# Tuning a nanobody against FlgN

The target is the flagellar biosynthesis protein FlgN: MNEFITVIEDLTELFQELIQIEQTKLEAVKKNRITYVEDCMNKEQAAILKLRGLERKRELCQEKLGFEGDTFQVILSKISGEEHIMLKGMFNTLSDHVRLFQEINDSARTMIEINLHKINTAINNSQDGTKKDKKQWGGQL

The starting nanobody, numbered sequentially along its chain: QLQLVESGGGLVQAGGSMRLSCAASRNIFYLTMGWHRQAPGKQRELVAKISLAGISYADSVKGRFTISRDNTKNTVYLQMNSLKVEDTAVYYCAARVLASSKPYWGQGTQVTVSS

Predicted structure:
Amino acid sequence: MNEFITVIEDLTELFQELIQIEQTKLEAVKKNRITYVEDCMNKEQAAILKLRGLERKRELCQEKLGFEGDTFQVILSKISGEEHIMLKGMFNTLSDHVRLFQEINDSARTMIEINLHKINTAINNSQDGTKKDKKQWGGQL
Amino acid sequence: QLQLVESGGGLVQAGGSMRLSCAASRNIFYLTMGWHRQAPGKQRELVAKISLAGISYADSVKGRFTISRDNTKNTVYLQMNSLKVEDTAVYYCAARVLASSKPYWGQGTQVTVSS
Repeated sequence: MNEFITVIEDLTELFQELIQIEQTKLEAVKKNRITYVEDCMNKEQAAILKLRGLERKRELCQEKLGFEGDTFQVILSKISGEEHIMLKGMFNTLSDHVRLFQEINDSARTMIEINLHKINTAINNSQDGTKKDKKQWGGQL
Repeated sequence: QLQLVESGGGLVQAGGSMRLSCAASRNIFYLTMGWHRQAPGKQRELVAKISLAGISYADSVKGRFTISRDNTKNTVYLQMNSLKVEDTAVYYCAARVLASSKPYWGQGTQVTVSS
């Protein structure tokens, strides 16, 4: 149980980090600060690797506790008393962080798409008689 | 609001192949995505799942079906090979955030395998 609680806390902290990265990325895109966007994408990739590790740990912890494949709702139905109240609060906090991350990530993605369109349009209008490969901000989104 | 749109279903002869696609309206890299199917008169069953933790398959489809995803297109695929009449079902795309939430469902796509 303690190892599982730690993993849920670590996931919550990681999504808080991801929220901050996405907020910084969104502002950098709005200000056309390409280097700052690239730095945020590198930090995002590092956080994704941590997220893969924590998700594997969460699955292992649930397996050891007899919750293999269970959703948080199913886990809460199997636990009572103070532990139920605590875990419900922790699961709700994690879910709220994930929802906020989703909203900011969607906004950053949309703003990057708008900026790439503007950049590509400007390149096409200025490429009188020359051919250049279009720059993509890439598939790291 | 996550939206899921399935495509690629239809009629195929036994032994044939088919690829299903599920396009998502949001980034999918952090989601648990999967394919479920429901044959007439049967319960909906999990066929394949892909998450950050890995990939899993139902025993009935191992070695024949392959789940994959393209995070840049926000699309999950189900490659179905060596199809059997028993694979006839409505196939649904599902997504959830971690293990924690109720899944979002697509509307489904019919797969019919004729003998």

Every structure and outcome here is a computational prediction, not a laboratory measurement.

## Round 1: A53R + V97I + L98Y

Should A53R + V97I + L98Y be adopted, FlgN is predicted to be held far more weakly. In the starting design, our first template, A53 in the CDR2 loop rests against target E59. In CDR3, V97 meets target V98, while L98 reaches target F15, E55 and L94.

With all three enlarged, the binder has no reliable placement. Crowding is plausible, but no single mutation can be blamed, and the template stays.

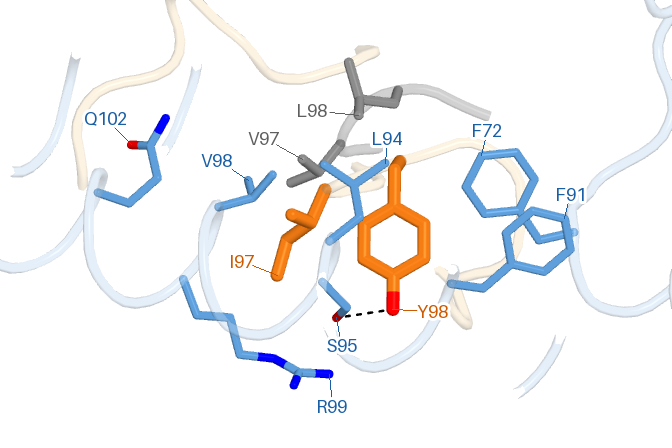
L98Y and V97I near target F72, L94, V98 and Q102, with old side chains gray, new ones orange and target residues blue. Only one of the repeated predictions is pictured each time, with dashes for its possible hydrogen bonds; some don't hold up in repeat predictions, and the text doesn't count them.

## Round 2: A53T

For A53T, the predicted binding call is a large improvement. Alanine touched only target E59, whereas threonine hydrogen-bonds to it and lies against E55, R56 and E59. A compact side chain with both a methyl and a hydroxyl seems to suit this charged stretch of helix. Although binder R26 loses its salt bridge to target D106, the variant becomes the template.

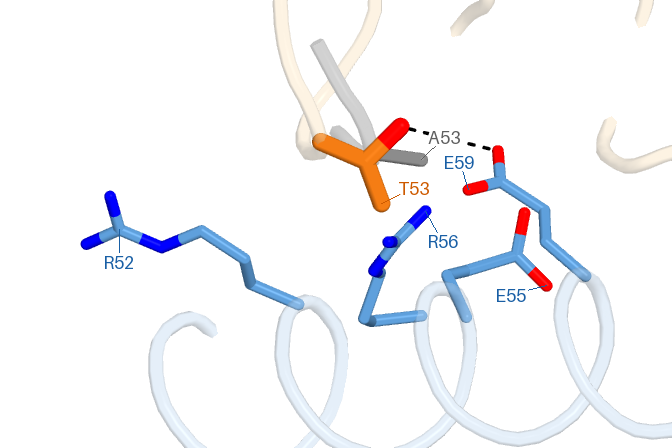
A53T beside target R52, E55, R56 and E59.

## Round 3: V97T

V97T leaves the nanobody a much weaker binder in the model. Valine sat against target V98, but threonine, similar in shape and more polar, only grazes V98 and Q102. The lost hydrophobic contact may contribute, and gains elsewhere do not compensate: binder R26 recovers its salt bridge and A99 meets target S95. The mutation is dropped.

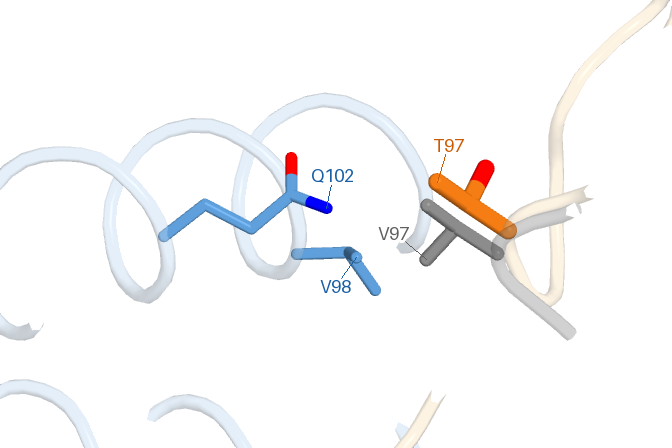
V97T beside target V98 and Q102.

## Round 4: Y30L

Within the binder, Y30L decreases predicted affinity. The CDR1 tyrosine leaned on target F101 and Q102, hydrogen-bonding to the latter. Leucine settles among the hydrophobic F15, L51 and F101 instead. Binder N27 and N71 gain hydrogen bonds to target R109, but giving up the ring and the Q102 contact may cost more. The template keeps Y30.

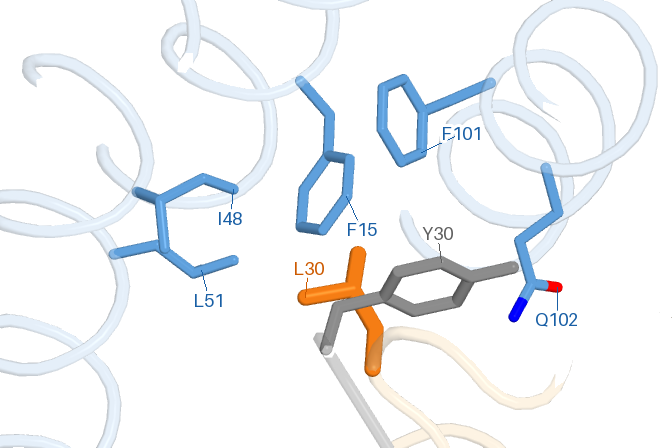
Y30L among target F15, I48, L51, F101 and Q102.

## Round 5: L52Y

Given L52Y, the variant is expected to fall far short of the template in binding. Binder L52, in CDR2, nestles against target L51 and R52, and with tyrosine the model finds no convincing complex. A long, rigid ring may not fit so close to the helix. Leucine stays.

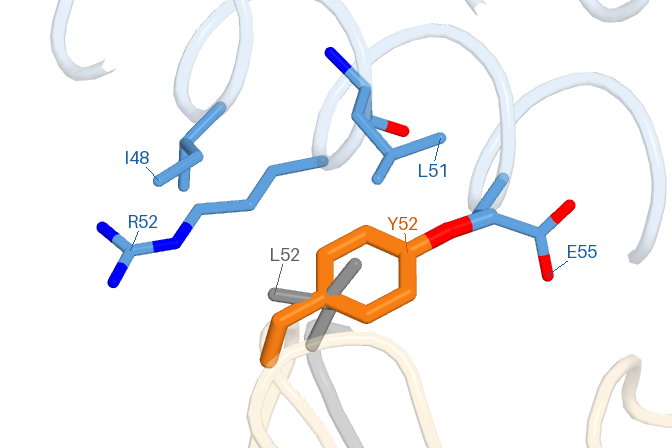
L52Y near target I48, L51, R52 and E55.

## Round 6: Y30S + R96Q + A99M

With Y30S + R96Q + A99M, the predicted grip on FlgN is far weaker. In the template, Y30 engages target F101 and Q102, R96 brushes target T71, and A99 touches target F72 and shares a backbone hydrogen bond with it. The variant cannot be placed reliably and is discarded. Losing the ring or adding bulk at 99 could be responsible.

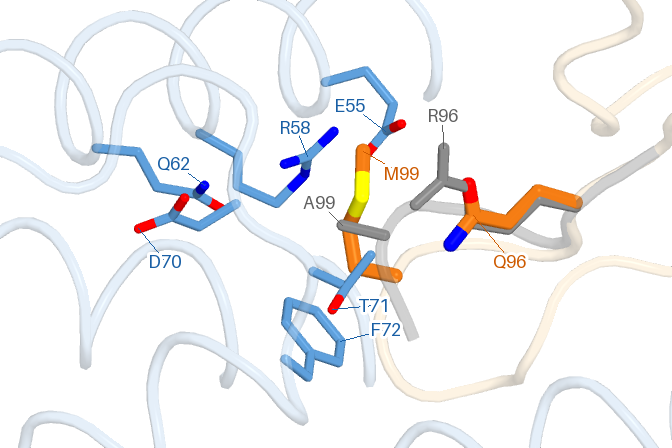
A99M and R96Q, laid onto the template's pose, near target E55, R58, T71 and F72.

## Round 7: T53A + R96D + P103S

The computed call on T53A + R96D + P103S is greatly weakened binding. Binder R96 only skimmed target T71, and P103 had no lasting contact, but T53 gripped target E55, R56 and E59. No dependable pose remains. The starting design docked with alanine at 53, so the CDR3 mutations probably add to the damage. None is kept.

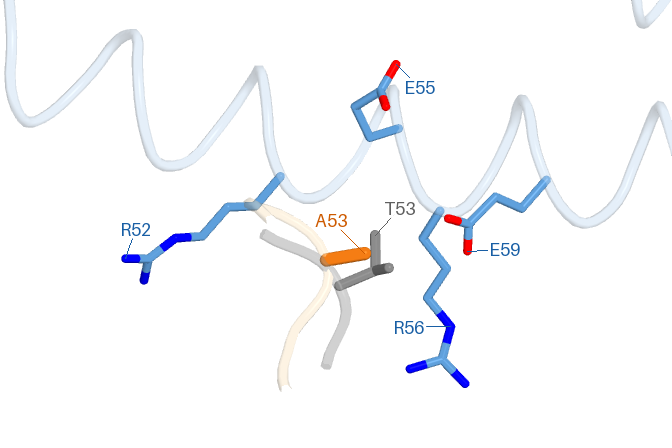
T53A beside target R52, E55, R56 and E59.

## Round 8: L52H + S101R

L52H + S101R makes for a far weaker predicted binder. A polar ring replaces the leucine lying on target L51 and R52, and a long, charged arginine replaces a serine that hardly reached target T71. The binding geometry becomes uncertain, and either mutation could be the cause. The template stands.

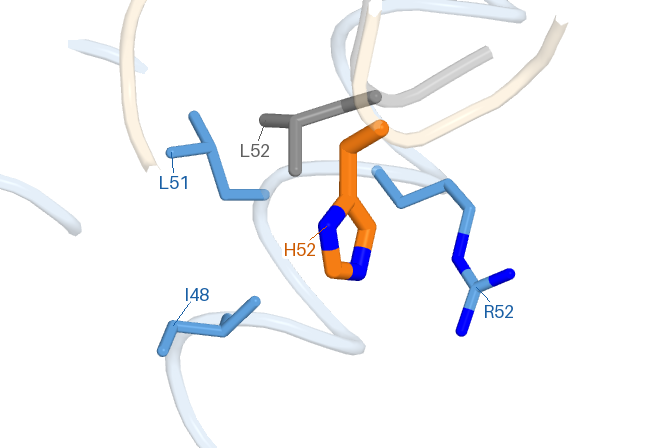
L52H, laid onto the template's pose, near target I48, L51 and R52.

## Round 9: L52F

The L52F change sharply lowers modelled affinity and is rejected. Leucine's contacts with target L51 and R52 again give way to an unresolved complex. Phenylalanine lacks tyrosine's hydroxyl and also fares badly, which points to ring size or shape, more than polarity, as the problem.

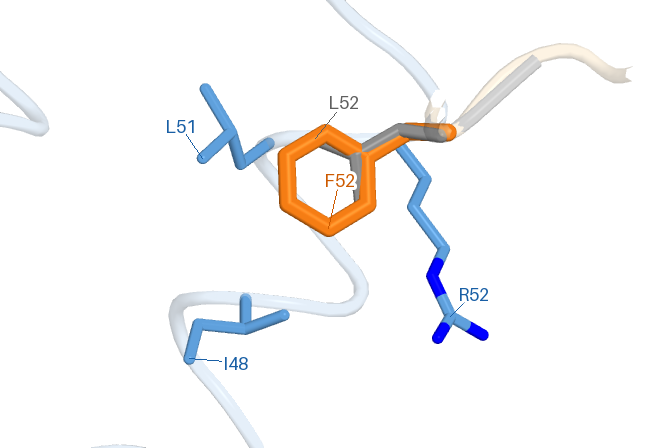
L52F near target I48, L51 and R52.

## Round 10: V97S + K102E

Given V97S + K102E, the variant is expected to surpass the template in binding. Serine trades valine's contact with target V98 for a faint touch on V98 and Q102, and binder position 102 has no stable partner before or after. Elsewhere, binder R26 regains its salt bridge to target D106, and L98 meets target R58 and F72. Binder Y30 loses its hydrogen bond, and A99 its packing against target F72.

Threonine loosened the same V98 contact and did badly, so the local contacts do not explain this gain. Both mutations enter the template, with the credit unassigned.

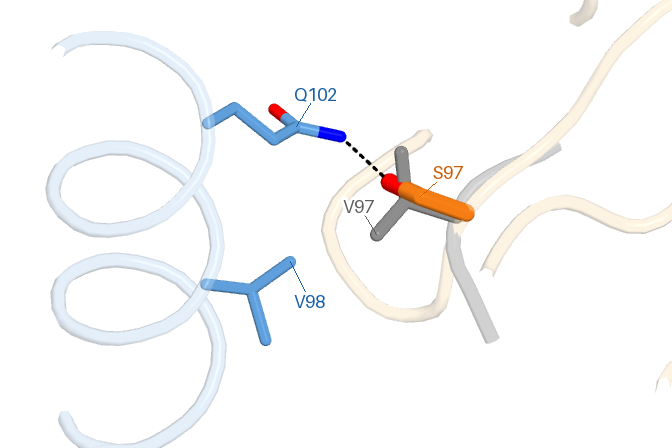
V97S beside target V98 and Q102.

## Round 11: N27D + F29H + L52M

Should N27D + F29H + L52M be adopted, FlgN is expected to be held more weakly. Methionine preserves leucine's contacts, but aspartate loses N27's hydrogen bonds to target N105 and R109, and histidine keeps target I48 while releasing F101. Binder Y30 also leaves target Q102 for E44, I48 and L51. The CDR1 mutations look the likelier cause, though neither is tested alone. All three are dropped.

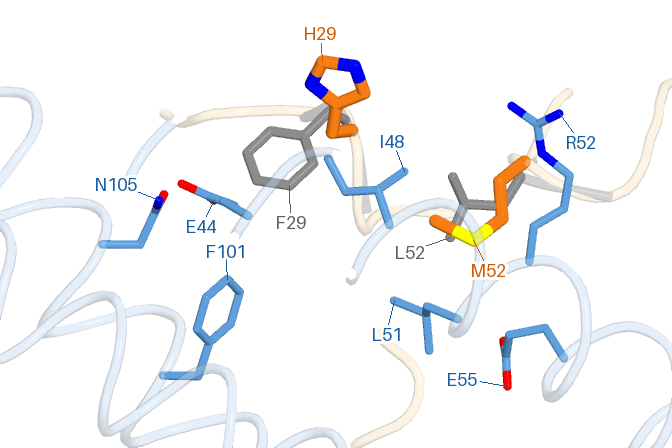
L52M and F29H near target I48, L51, R52 and F101.

## Round 12: F29N + A99F

For F29N + A99F, the prediction is weakened binding. Asparagine abandons F29's hydrophobic partners, target I48 and F101. Binder A99 lay along target S95, V98 and R99, whereas phenylalanine reaches L11, E55, R58, F72, L94 and V98. The pose shifts, and binder S25, R26 and Y30 lose contacts. The new CDR3 packing apparently cannot pay for a loosened CDR1, and the template is unchanged.

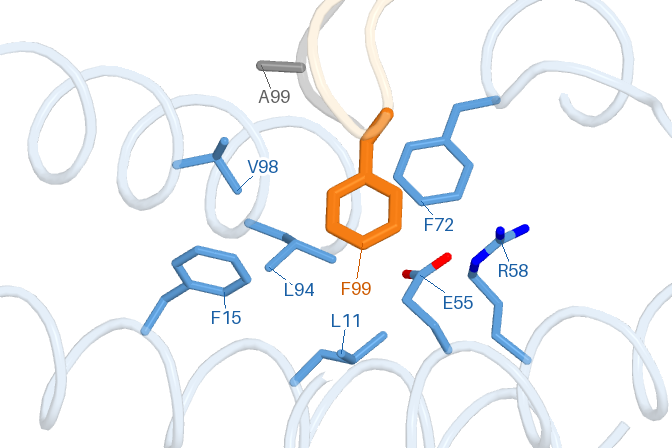
A99F among target L11, F15, E55, R58, F72, L94 and V98.

## Round 13: T53G + I55T + S97V

T53G + I55T + S97V leaves a much weaker binder by prediction. Glycine surrenders threonine's packing and its hydrogen bonds to target R56 and E59. Binder position 55 stays off the interface, and valine recovers target V98. The nanobody shifts, with L52 slipping from target L51 to I48. Losing the threonine anchor is a reasonable suspect, and the set is rejected.

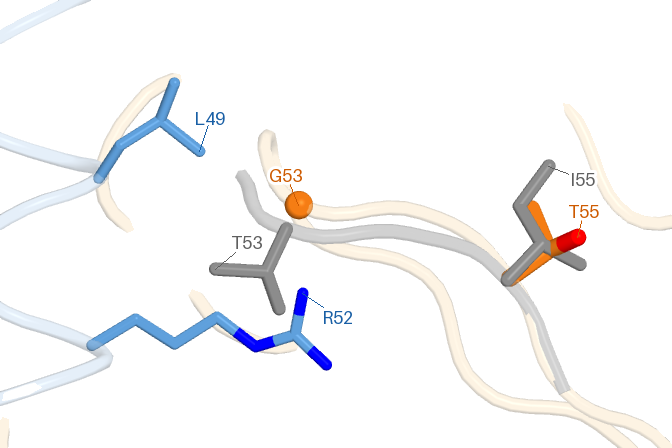
T53G and I55T, with the old binder laid onto the new pose, near target L49 and R52.

## Round 14: Y30F

Within the binder, Y30F greatly decreases computed affinity. Without its hydroxyl, the ring keeps target F101 but leaves Q102 for I48 and L51. Binder F29 loses target F101, and S25 and L52 lose backbone hydrogen bonds, although framework N71 and N74 gain bonds to target R109. As with leucine, leaving Q102 may be costly. Tyrosine stays.

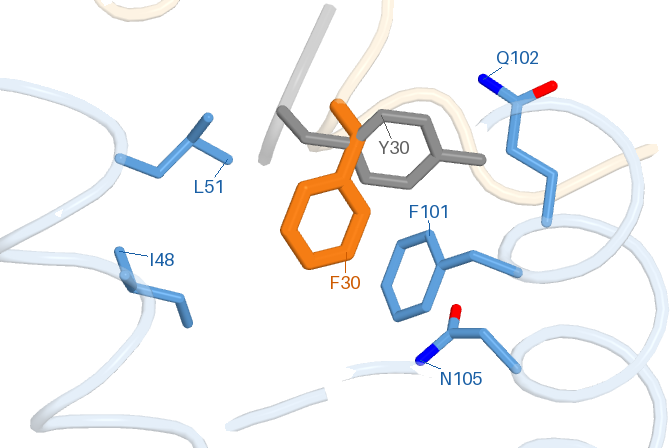
Y30F among target I48, L51, F101, Q102 and N105.

## Round 15: Y30K

Given Y30K, binding is expected to fall far below the template's. Tyrosine covered target F101 and Q102, while lysine yields no trustworthy pose. A flexible, charged chain is probably a poor match for this largely hydrophobic patch, and it is not kept.

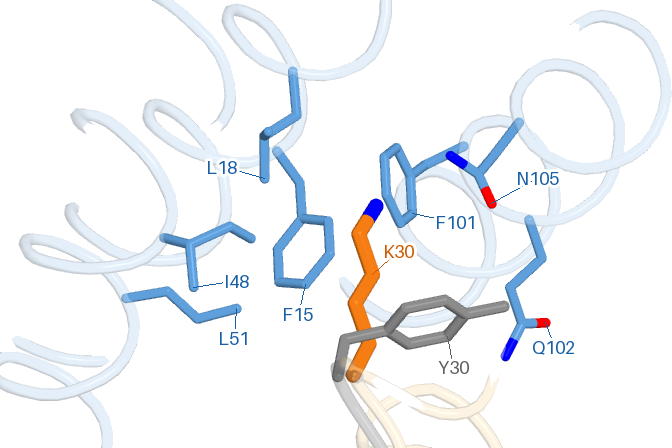
Y30K, laid onto the template's pose, near target F15, I48, L51, F101 and Q102.

## Round 16: Y30F + L31Y + M33V

With Y30F + L31Y + M33V, FlgN is predicted to be held more tightly. Binder F30 again leaves target Q102, now sitting against I48, L51, F101 and L141. This time Y31 covers Q102, which L31 scarcely reached. Binder position 33 makes no consistent contact either way, while N27 gains a backbone hydrogen bond to target D106.

Y30F alone did badly on this same template, so the rescue depends on L31Y, M33V or both. The two rings may be dividing the work, one on the hydrophobic patch and one on Q102. All three mutations join the template.

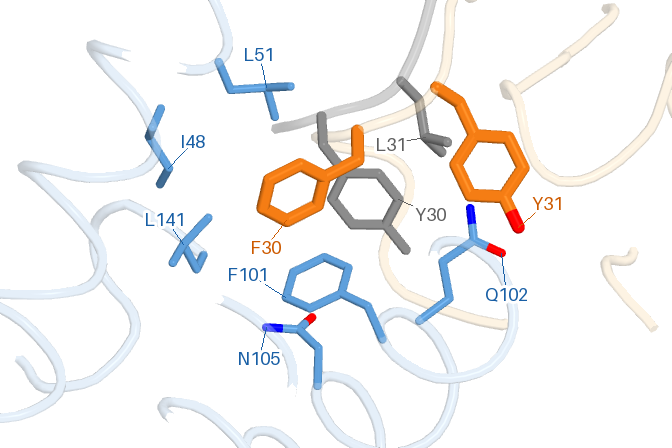
Y30F and L31Y among target I48, L51, F101, Q102 and L141.

## Round 17: F30L + A99E

The modelled call on F30L + A99E is weakened binding. Leucine touches target F15, F101 and Q102 but gives up I48, L51 and L141. Glutamate meets target S95 and forms a salt bridge with R99, replacing alanine's packing on V98 and R99 and its backbone hydrogen bond. Binder Y31 also loses target Q102. The new charge pair seems insufficient to offset these losses, and the template stays.

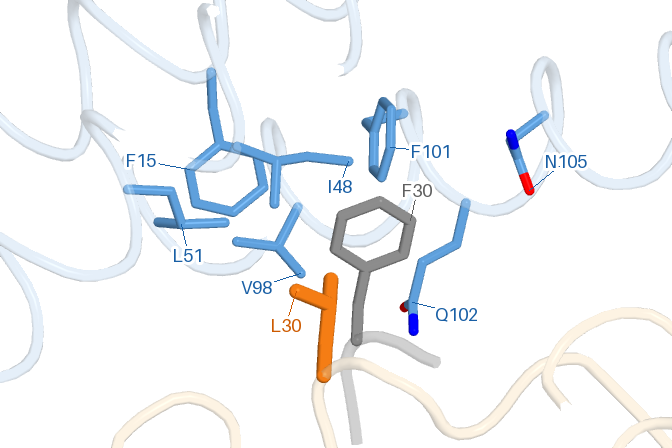
F30L among target F15, I48, L51, F101 and Q102.

## The final design

The best design comes from round 16. It carries Y30F + L31Y + M33V + A53T + V97S + K102E and is predicted to bind far better than the start, with a confidently modelled interface.

Its sequence: QLQLVESGGGLVQAGGSMRLSCAASRNIFFYTVGWHRQAPGKQRELVAKISLTGISYADSVKGRFTISRDNTKNTVYLQMNSLKVEDTAVYYCAARSLASSEPYWGQGTQVTVSS

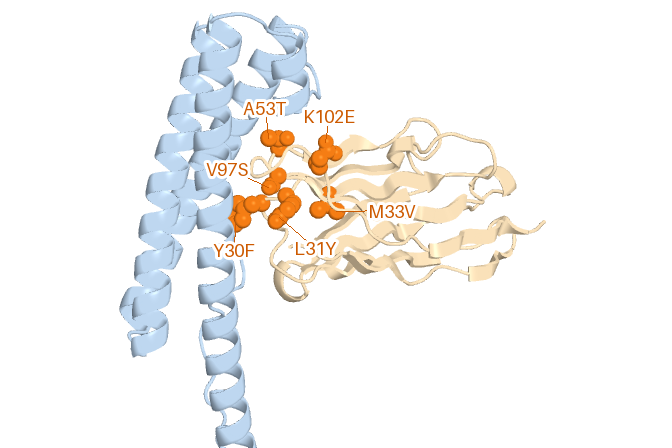
The final complex, with FlgN pale blue, the binder pale orange and side chains that differ from the start as orange spheres.

## What FlgN wants from a binder

In CDR1, the predictions favor aromatic side chains: F29 and F30 on the patch formed by target I48, L51, F101 and L141, with Y31 on target Q102. F30 is favored only in the company of Y31 and V33. Alongside them, binder R26 pairs with target D106, and N27 hydrogen-bonds to target N105 and R109.

In CDR2, they favor leucine at 52, against target L51 and R52, and threonine at 53, bonded to target E59. That threonine is the clearest single gain. In CDR3, the preferred combination has L98 on target F72, a small A99 against target V98 and R99, and S97 together with E102.

The predictions argue against rings at binder position 52, leucine or lysine at 30, and threonine at 97. Less directly, combined mutations argue against polar residues at 29, shrinking 53 and enlarging 99. New contacts seem worth little when they come at the expense of the CDR1 and CDR2 anchors.